# Mutational analysis of a minibinder against GrpE

The starting design was a 66-residue minibinder with two main helices, the first rich in hydrophobic residues, and it had no reliably predicted position on its target. That target was the protein GrpE from the Parcubacteria group, possibly a single domain of it. All structures and binding outcomes described here were computed rather than measured.

Target sequence: MLHSSEIHSISKASEYLSGWQRAQADLDNYRRRVHQEQHQQNAQVKRRLIYDLMPLIDNFRAITIHLPADLKDNVWAQGVLHVARQLEQLLHQYEVVPINESGQPFNPILHEAVATVKDDAVSSGSVVEVMQTGYRIGDQVIRPAKVKVAK

Starting binder sequence: NNDEIKELIPFLTTVLILIATVLPFLEPIKDDSDGDDSDEIEELIEELKKIIRKLQRRLPIFLRMI

Modelled complex:
């Protein structure tokens, strides 16, 4: 049996329940936002670390590509090449991907054009040659590749 | 959550080990090389040493972030 004071008490309980449910939703939204902000901050730290390693990565890549032919049979030079391959595997393990393909259309997100050249073998606006390898993690570019683009 | 940052410590450690591993290989190549090639290899050795020092300064900062 309900009379006026019991109806007010039930109405107050309903108000408290609705307020509690809104507070739970607000807390869930805050938790999600904090988690997202932490993840973005961690991603920025990783990108900065890899960017600071670019001189190292460039040096090892240059060794792999430009080792003089008379050193290719040298036991010590083969040791250096082995380390260079291990570094490439380490970068791949941590999802660091090179931007070093040619023949595709120039993309200002991935590429920095440092020259334009005539090249009848490549479509106008396509990457002819990669002058400096770029790197990305997922869709985040650490450093764009420096490229020559076809006229 | 610093667990994602903690995973970068093995990455940095491995990079430092790789550089430390390659440096002993470069010295004999430098010693056996002709003058201009020897100078280029010595410049590479010095650049790698600079990178080691840079990474060693950064490592304590990452440890504090954990």
């Amino acid at each position: 049996m309900l009379h006026s004071s019991e109806i007010h008490s039930i109405s107050k309980a309903s108000e408290y329940l609705s307020g509690w449910q809104r507070a739970q939703a607000d807390l869930d939204n805050y938790r999600r936002r904090v988690h997202q902000e932490q993840h973005q901050q961690n991603a920025q730290v990783k990108r900065r670390l890899i960017y600071d390693l670019m001189p190292l990565i460039d040096n090892f890549r240059a060794i792999t590509i430009h080792l003089p032919a008379d050193l290719k049979d040298n036991v010590w030079a083969q040791g250096v090449l082995h380390v260079a391959r291990q570094l490439e595997q380490l970068l791949h393990q941590y999802e660091v991907v090179p931007i070093n393909e040619s023949g595709q259309p120039f993309n200002p997100i991935l590429h920095e054009a440092v020259a334009t050249v005539k090249d009848d073998a490549v479509s106008s606006g396509s990457v002819v040659e990669v002058m400096q390898t770029g790197y990305r993690i997922g869709d985040q570019v650490i450093r764009p590749a420096k490229v020559k683009v076809a006229k | 959550n610093n667990d994602e940052i903690k995973e970068l410590i093995p990455f940095l450690t491995t990079v430092l080990i790789l550089i430390a591993t390659v440096l002993p290989f470069l010295e004999p190549i430098k010693d056996d090389s002709d003058g201009d090639d020897s100078d280029e290899i010595e410049e590479l050795i010095e650049e790698l040493k600079k990178i080691i020092r840079k990474l060693q300064r950064r490592l304590p900062i990452f440890l504090r972030m954990i």

Each variant was made from the baseline, the best design up to that point, and compared with it. Mutations always refer to the binder.

## 1. L12I

L12I probably gave a worse binder. It moved the branch of a first-helix side chain next to the backbone, which generally suits a helix less well. Neither design docked convincingly, so no contact could explain the decline.

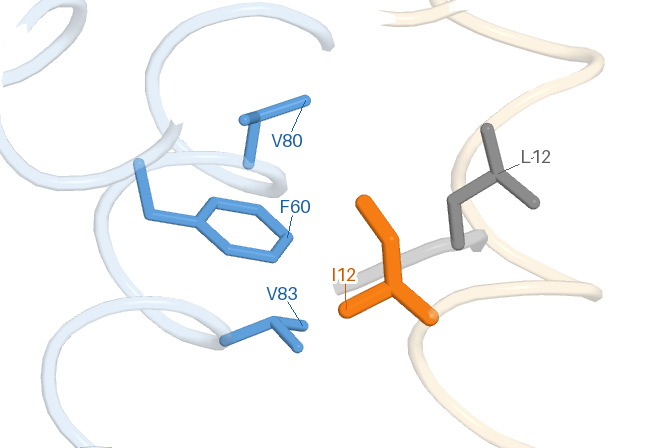
L12I near target Phe60, Val80 and Val83, with the old binder laid onto the new pose, the old side chain in gray, the new one in orange and target residues in blue. Only one of the repeated predictions is pictured each time, with dashes for its possible hydrogen bonds; a bond that most other predictions lack is treated as absent in the text.

## 2. T14W

Predicted affinity diminished with T14W. A small polar residue in the first helix became a bulky aromatic one that may have been hard to accommodate, although the binding mode was uncertain before and after.

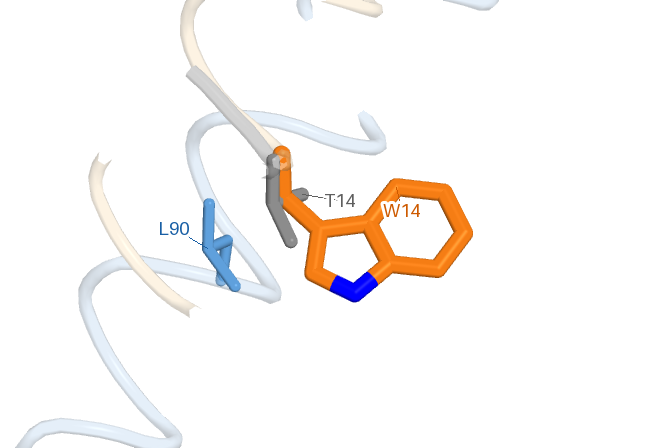
T14W shown with target Leu90.

## 3. K54R

Introducing K54R led to looser predicted binding. This second-helix position kept its positive charge, now spread over a broader guanidinium group. Without a dependable pose, the cause remained unclear.

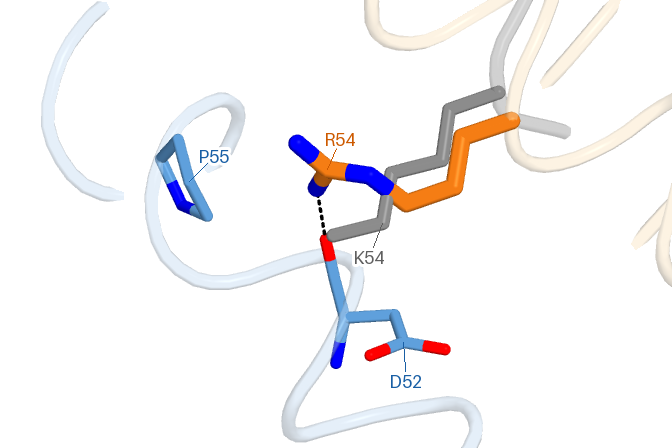
K54R shown with target Asp52 and Pro55.

## 4. L8Q

With L8Q, modelled binding dropped. Glutamine put a polar amide in place of a hydrophobic side chain early in the first helix. This may have removed useful nonpolar surface, but neither model was firm enough to show it.

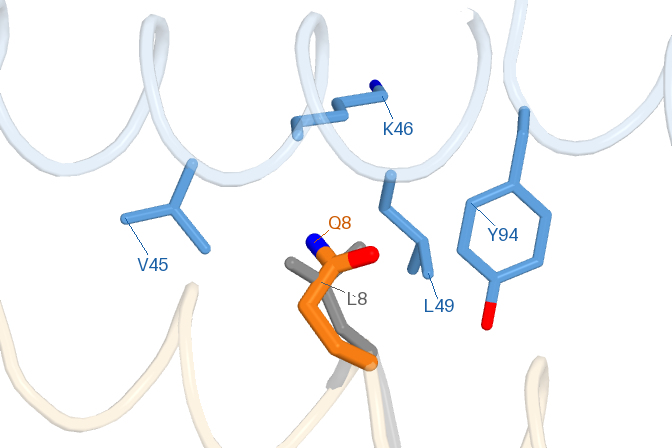
L8Q shown with target Val45, Lys46, Leu49 and Tyr94.

## 5. L12F

L12F was probably a neutral change, and was not kept. The first helix apparently accepted an aromatic ring where isoleucine had fared worse, so size alone did not seem to be the constraint. The binder's placement stayed unresolved.

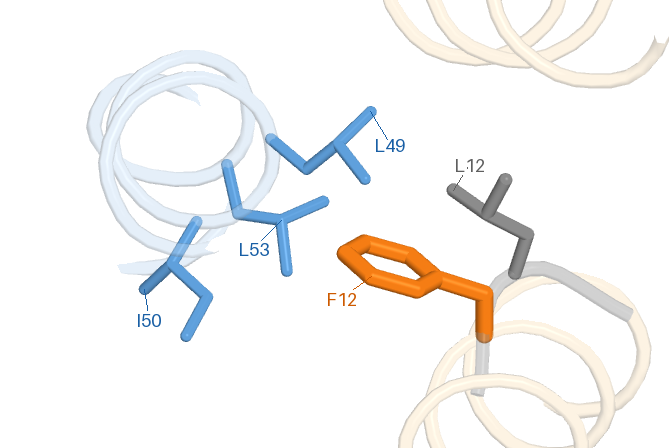
L12F shown with target Leu49, Ile50 and Leu53.

## 6. K54N

Predicted affinity was retained with K54N. Shortening this second-helix side chain and removing its charge had no evident cost in a design that still lacked a defined interface. The baseline kept its lysine.

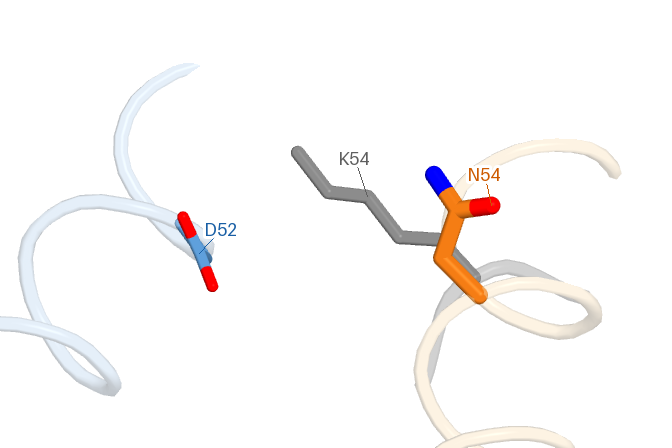
K54N shown with target Asp52.

## 7. E4K+F25E

The pair E4K+F25E loosened predicted binding. One mutation reversed a charge near the start of the first helix, and the other replaced an aromatic ring farther along with a carboxylate. Neither could be blamed individually, and no reliable contacts were available.

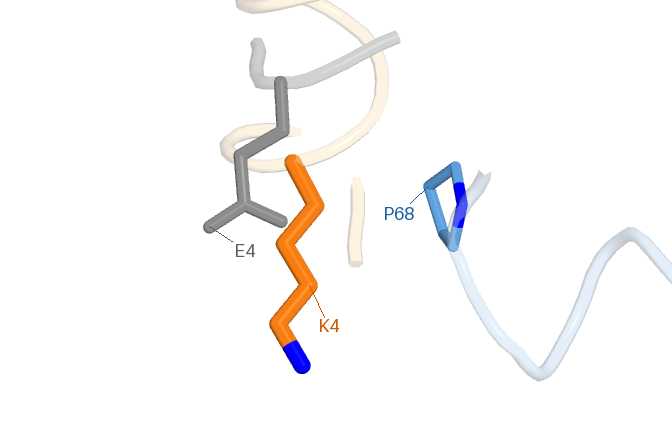
E4K shown with target Pro68, with the old binder laid onto the new pose.

## 8. F11Y

Modelled binding held steady with F11Y. The mutation preserved the ring at this first-helix position and added a hydroxyl, without settling how the binder sat. It was not carried forward.

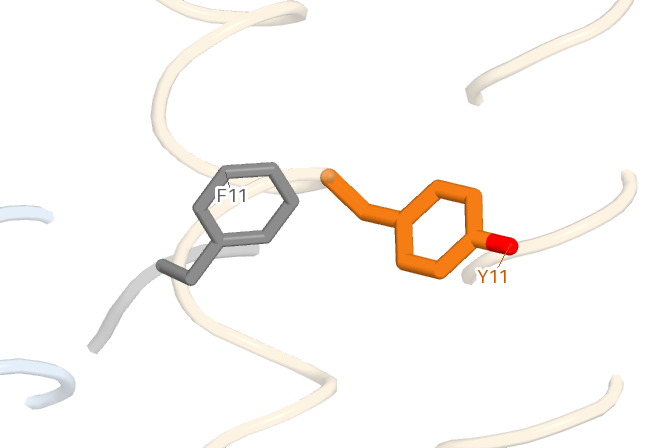
F11Y with the old binder laid onto the new pose and no target residue close enough to be drawn.

## 9. L18E+K54I

L18E+K54I probably made a worse binder. The first helix gained a charge within its hydrophobic stretch, while the second lost one. Burying glutamate would be costly, but the poses were uncertain and the two effects could not be separated.

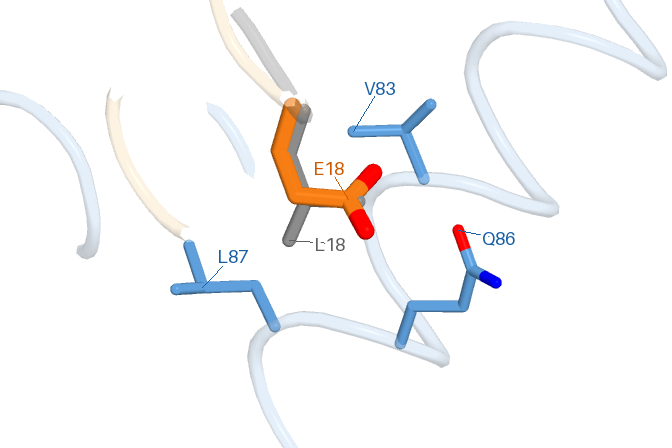
L18E shown with target Val83, Gln86 and Leu87.

## 10. E4D+V15P

Computed affinity fell with E4D+V15P. Both mutations lay in the first helix, where aspartate shortened an acidic side chain and proline removed a backbone hydrogen-bond donor. Helix distortion was a plausible cause, though proline was not tested alone and neither design had a trustworthy pose.

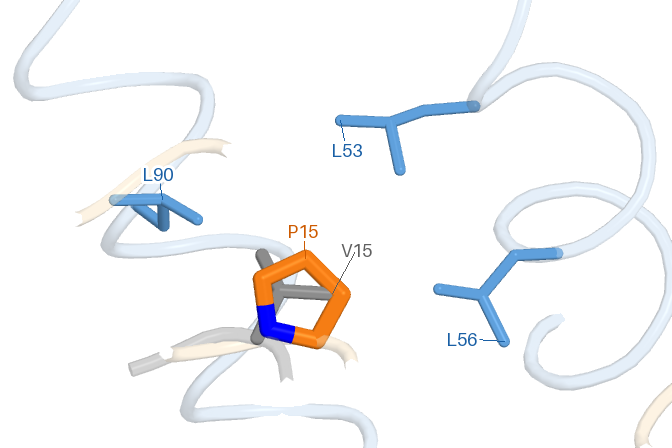
V15P shown with target Leu53, Leu56 and Leu90.

## 11. L18V+F25T

Introducing L18V+F25T gave weaker predicted binding. Two large hydrophobic residues of the first helix became smaller, β-branched ones. The loss could have reflected less packing surface or a less stable helix, and the unsettled models could not distinguish these.

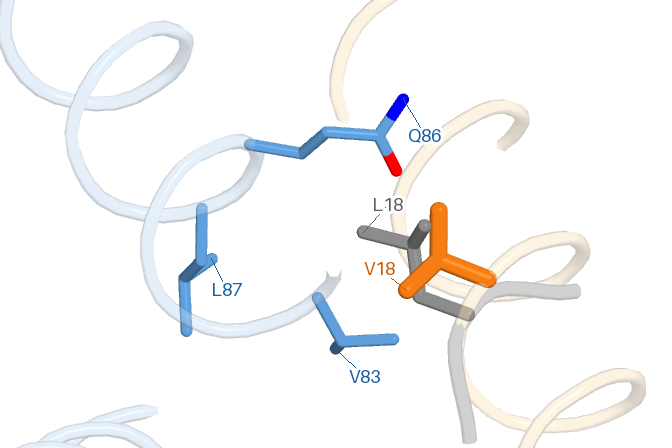
L18V shown with target Val83, Gln86 and Leu87.

## 12. P28G

With P28G, modelled binding rose sharply, and the variant became the baseline. Pro28, late in the first helix, had belonged to a design with no reliable placement. The new design docked with Gly28 just grazing target Trp76.

So faint a contact could hardly explain so large a gain. Removing the proline ring restored a backbone amide hydrogen and freed both space and motion, which may have allowed the neighbouring hydrophobic residues to settle against the target.

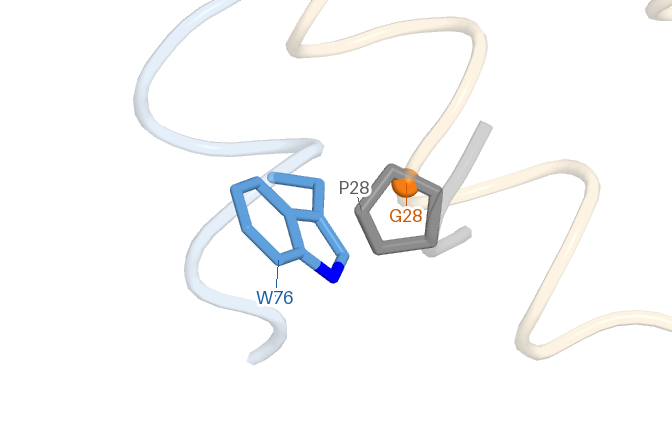
P28G shown with target Trp76.

## 13. D37R

D37R probably gave a better binder, and it was carried forward. Asp37, in the second helix, had made no consistent contact with the target. Arg37 formed a salt bridge with target Asp70 and packed against target Pro68 and Leu71.

Arginine appeared to suit this patch because its long chain could cover nonpolar surface while its tip met an acid that aspartate would tend to repel. Elsewhere, binder Ile29 gained packing against target Leu71, and binder Glu7 against target Tyr94.

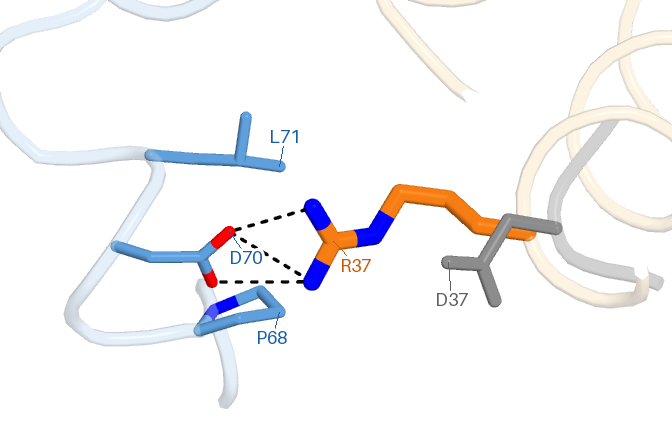
D37R shown with target Pro68, Asp70 and Leu71.

## 14. P10V+L48F

Predicted affinity improved with P10V+L48F, and both mutations joined the baseline. In the first helix, Val10 only brushed target Tyr94, as proline had. In the second, Leu48 had made marginal contact with target Leu56 and Phe60, whereas Phe48 packed against both and against target Asn59.

Packing on target Val45 also shifted from binder Ile5 to binder Leu8, and binder Glu7 stopped packing on target Tyr94. The larger ring may have filled a hydrophobic gap, and removing proline may have steadied the first helix, but neither mutation was tested alone.

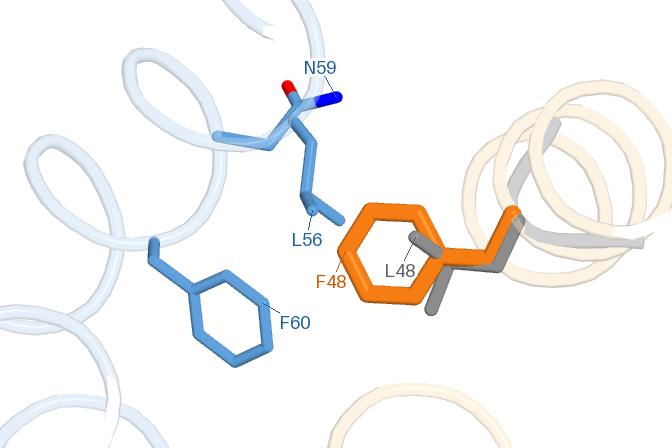
L48F shown with target Leu56, Asn59 and Phe60.

## 15. T14K

Introducing T14K left predicted binding steady, and it was not adopted. Both threonine and lysine packed against target Leu90 from the first helix. The flexible lysine could presumably offer its hydrocarbon chain while keeping its charge in solvent, an option the rigid tryptophan ring had lacked in the earlier background.

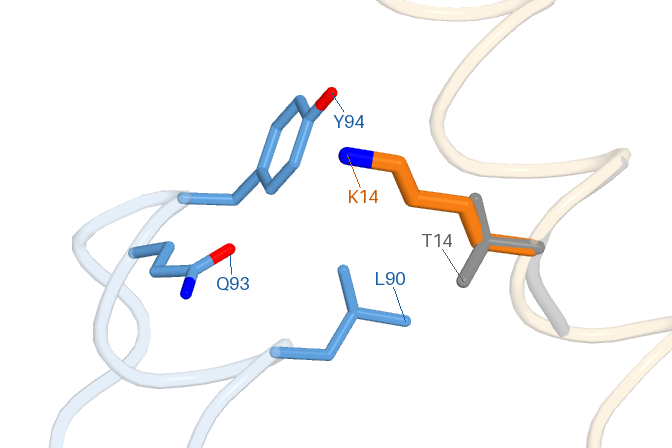
T14K shown with target Leu90, Gln93 and Tyr94.

## 16. L12N

Modelled binding was essentially unchanged by L12N, so the baseline stood. Leucine and asparagine each made only glancing contact with target Leu49. Tolerance of a small polar residue suggested that this position lay at the margin of the interface, although the contacts did not account for the earlier decline with isoleucine.

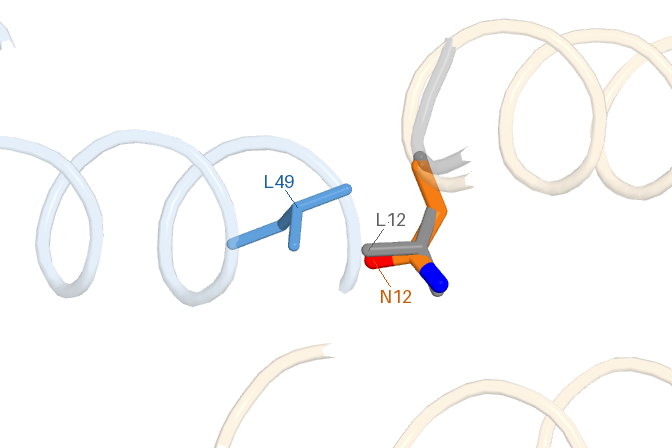
L12N shown with target Leu49.

## 17. L12M+L55E

L12M+L55E was predicted to be a far worse binder. Met12 packed against target Leu49 and Leu53, where leucine had only skimmed Leu49. In the second helix, Glu55 still lay against target Leu53, as Leu55 had, but now brought a charge to that hydrophobic surface.

Packing was lost along the first helix, between binder Leu8 and target Val45, binder Phe11 and target Leu49, and binder Thr21 and target Val83. Partial burial of the carboxylate was a plausible cause, but methionine could also have displaced the helix, and no variant isolated either.

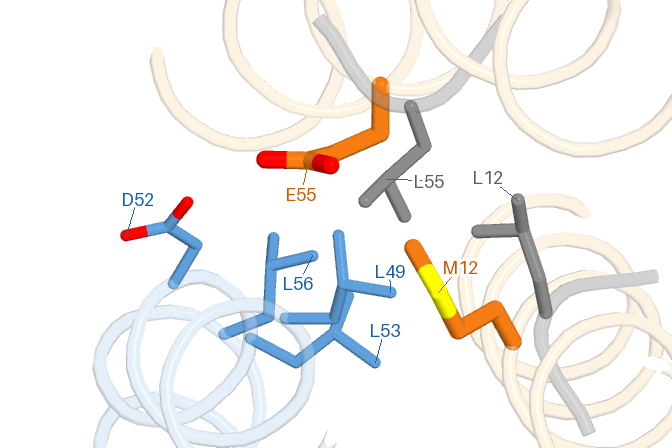
L12M+L55E shown with target Leu49, Asp52, Leu53 and Leu56.

## 18. F11L

Predicted affinity stayed about level with F11L, which was not kept. From the first helix, Phe11 had packed against target Leu49, Ile50, Leu53, Leu90, Leu91 and Tyr94. Leu11 retained the packing on Leu49, Leu90 and Tyr94 and made a backbone hydrogen bond to Tyr94. The site seemed to accept a smaller hydrophobic residue, perhaps because that bond offset the reduced reach.

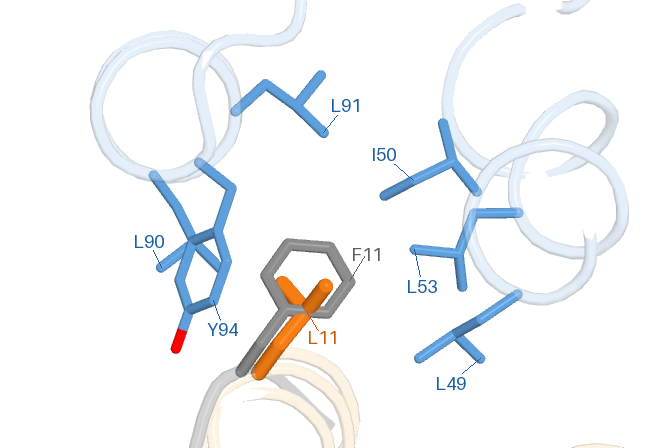
F11L shown with target Leu49, Ile50, Leu53, Leu90, Leu91 and Tyr94.

## The final design and what the target favored

The best design carried P10V+P28G+D37R+L48F. It had a confidently modelled interface and was predicted to bind far better than the starting design.

Final binder sequence: NNDEIKELIVFLTTVLILIATVLPFLEGIKDDSDGDRSDEIEELIEEFKKIIRKLQRRLPIFLRMI

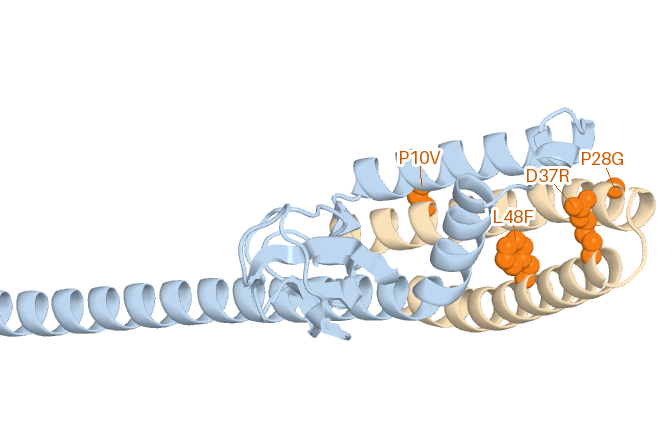
The final complex, with the target in pale blue, the binder in pale orange and the side chains that differ from the start as orange spheres.

The predictions favored a long hydrophobic face laid against the target's helices. In the first binder helix, Leu8 covered target Val45, Phe11 occupied the patch bounded by target Leu49 and Tyr94, and Val15 and Ile19 met target Leu53 and Leu56. Binder Leu18, Val22, Phe25 and Leu26 extended this face across the region of target Val80, Val83 and Leu87, and binder Ile29 reached target Leu71 and Trp76. In the second helix, the preferred design had an aromatic ring at position 48 against target Leu56 and Phe60, and leucine at 55 against target Leu53.

Polar contacts complemented this core. The models favored arginine at binder position 37 opposite target Asp70. Binder Lys54 and Arg58 paired with target Asp52, while binder Glu4 hydrogen-bonded to target His39 and Asn42, although the value of these contacts was not tested in the docked design. Binder position 11 accepted leucine, and positions 12 and 14 accepted asparagine and lysine respectively.

The predictions most strongly favored glycine over proline at binder position 28. They disfavored glutamine at 8, isoleucine at 12, tryptophan at 14 and arginine at 54, all tested before the binder had a settled pose. On the weaker evidence of paired mutations, they also argued against proline at 10 or 15, smaller residues at 18 and 25, and acidic side chains at the hydrophobic positions 18, 25 and 55.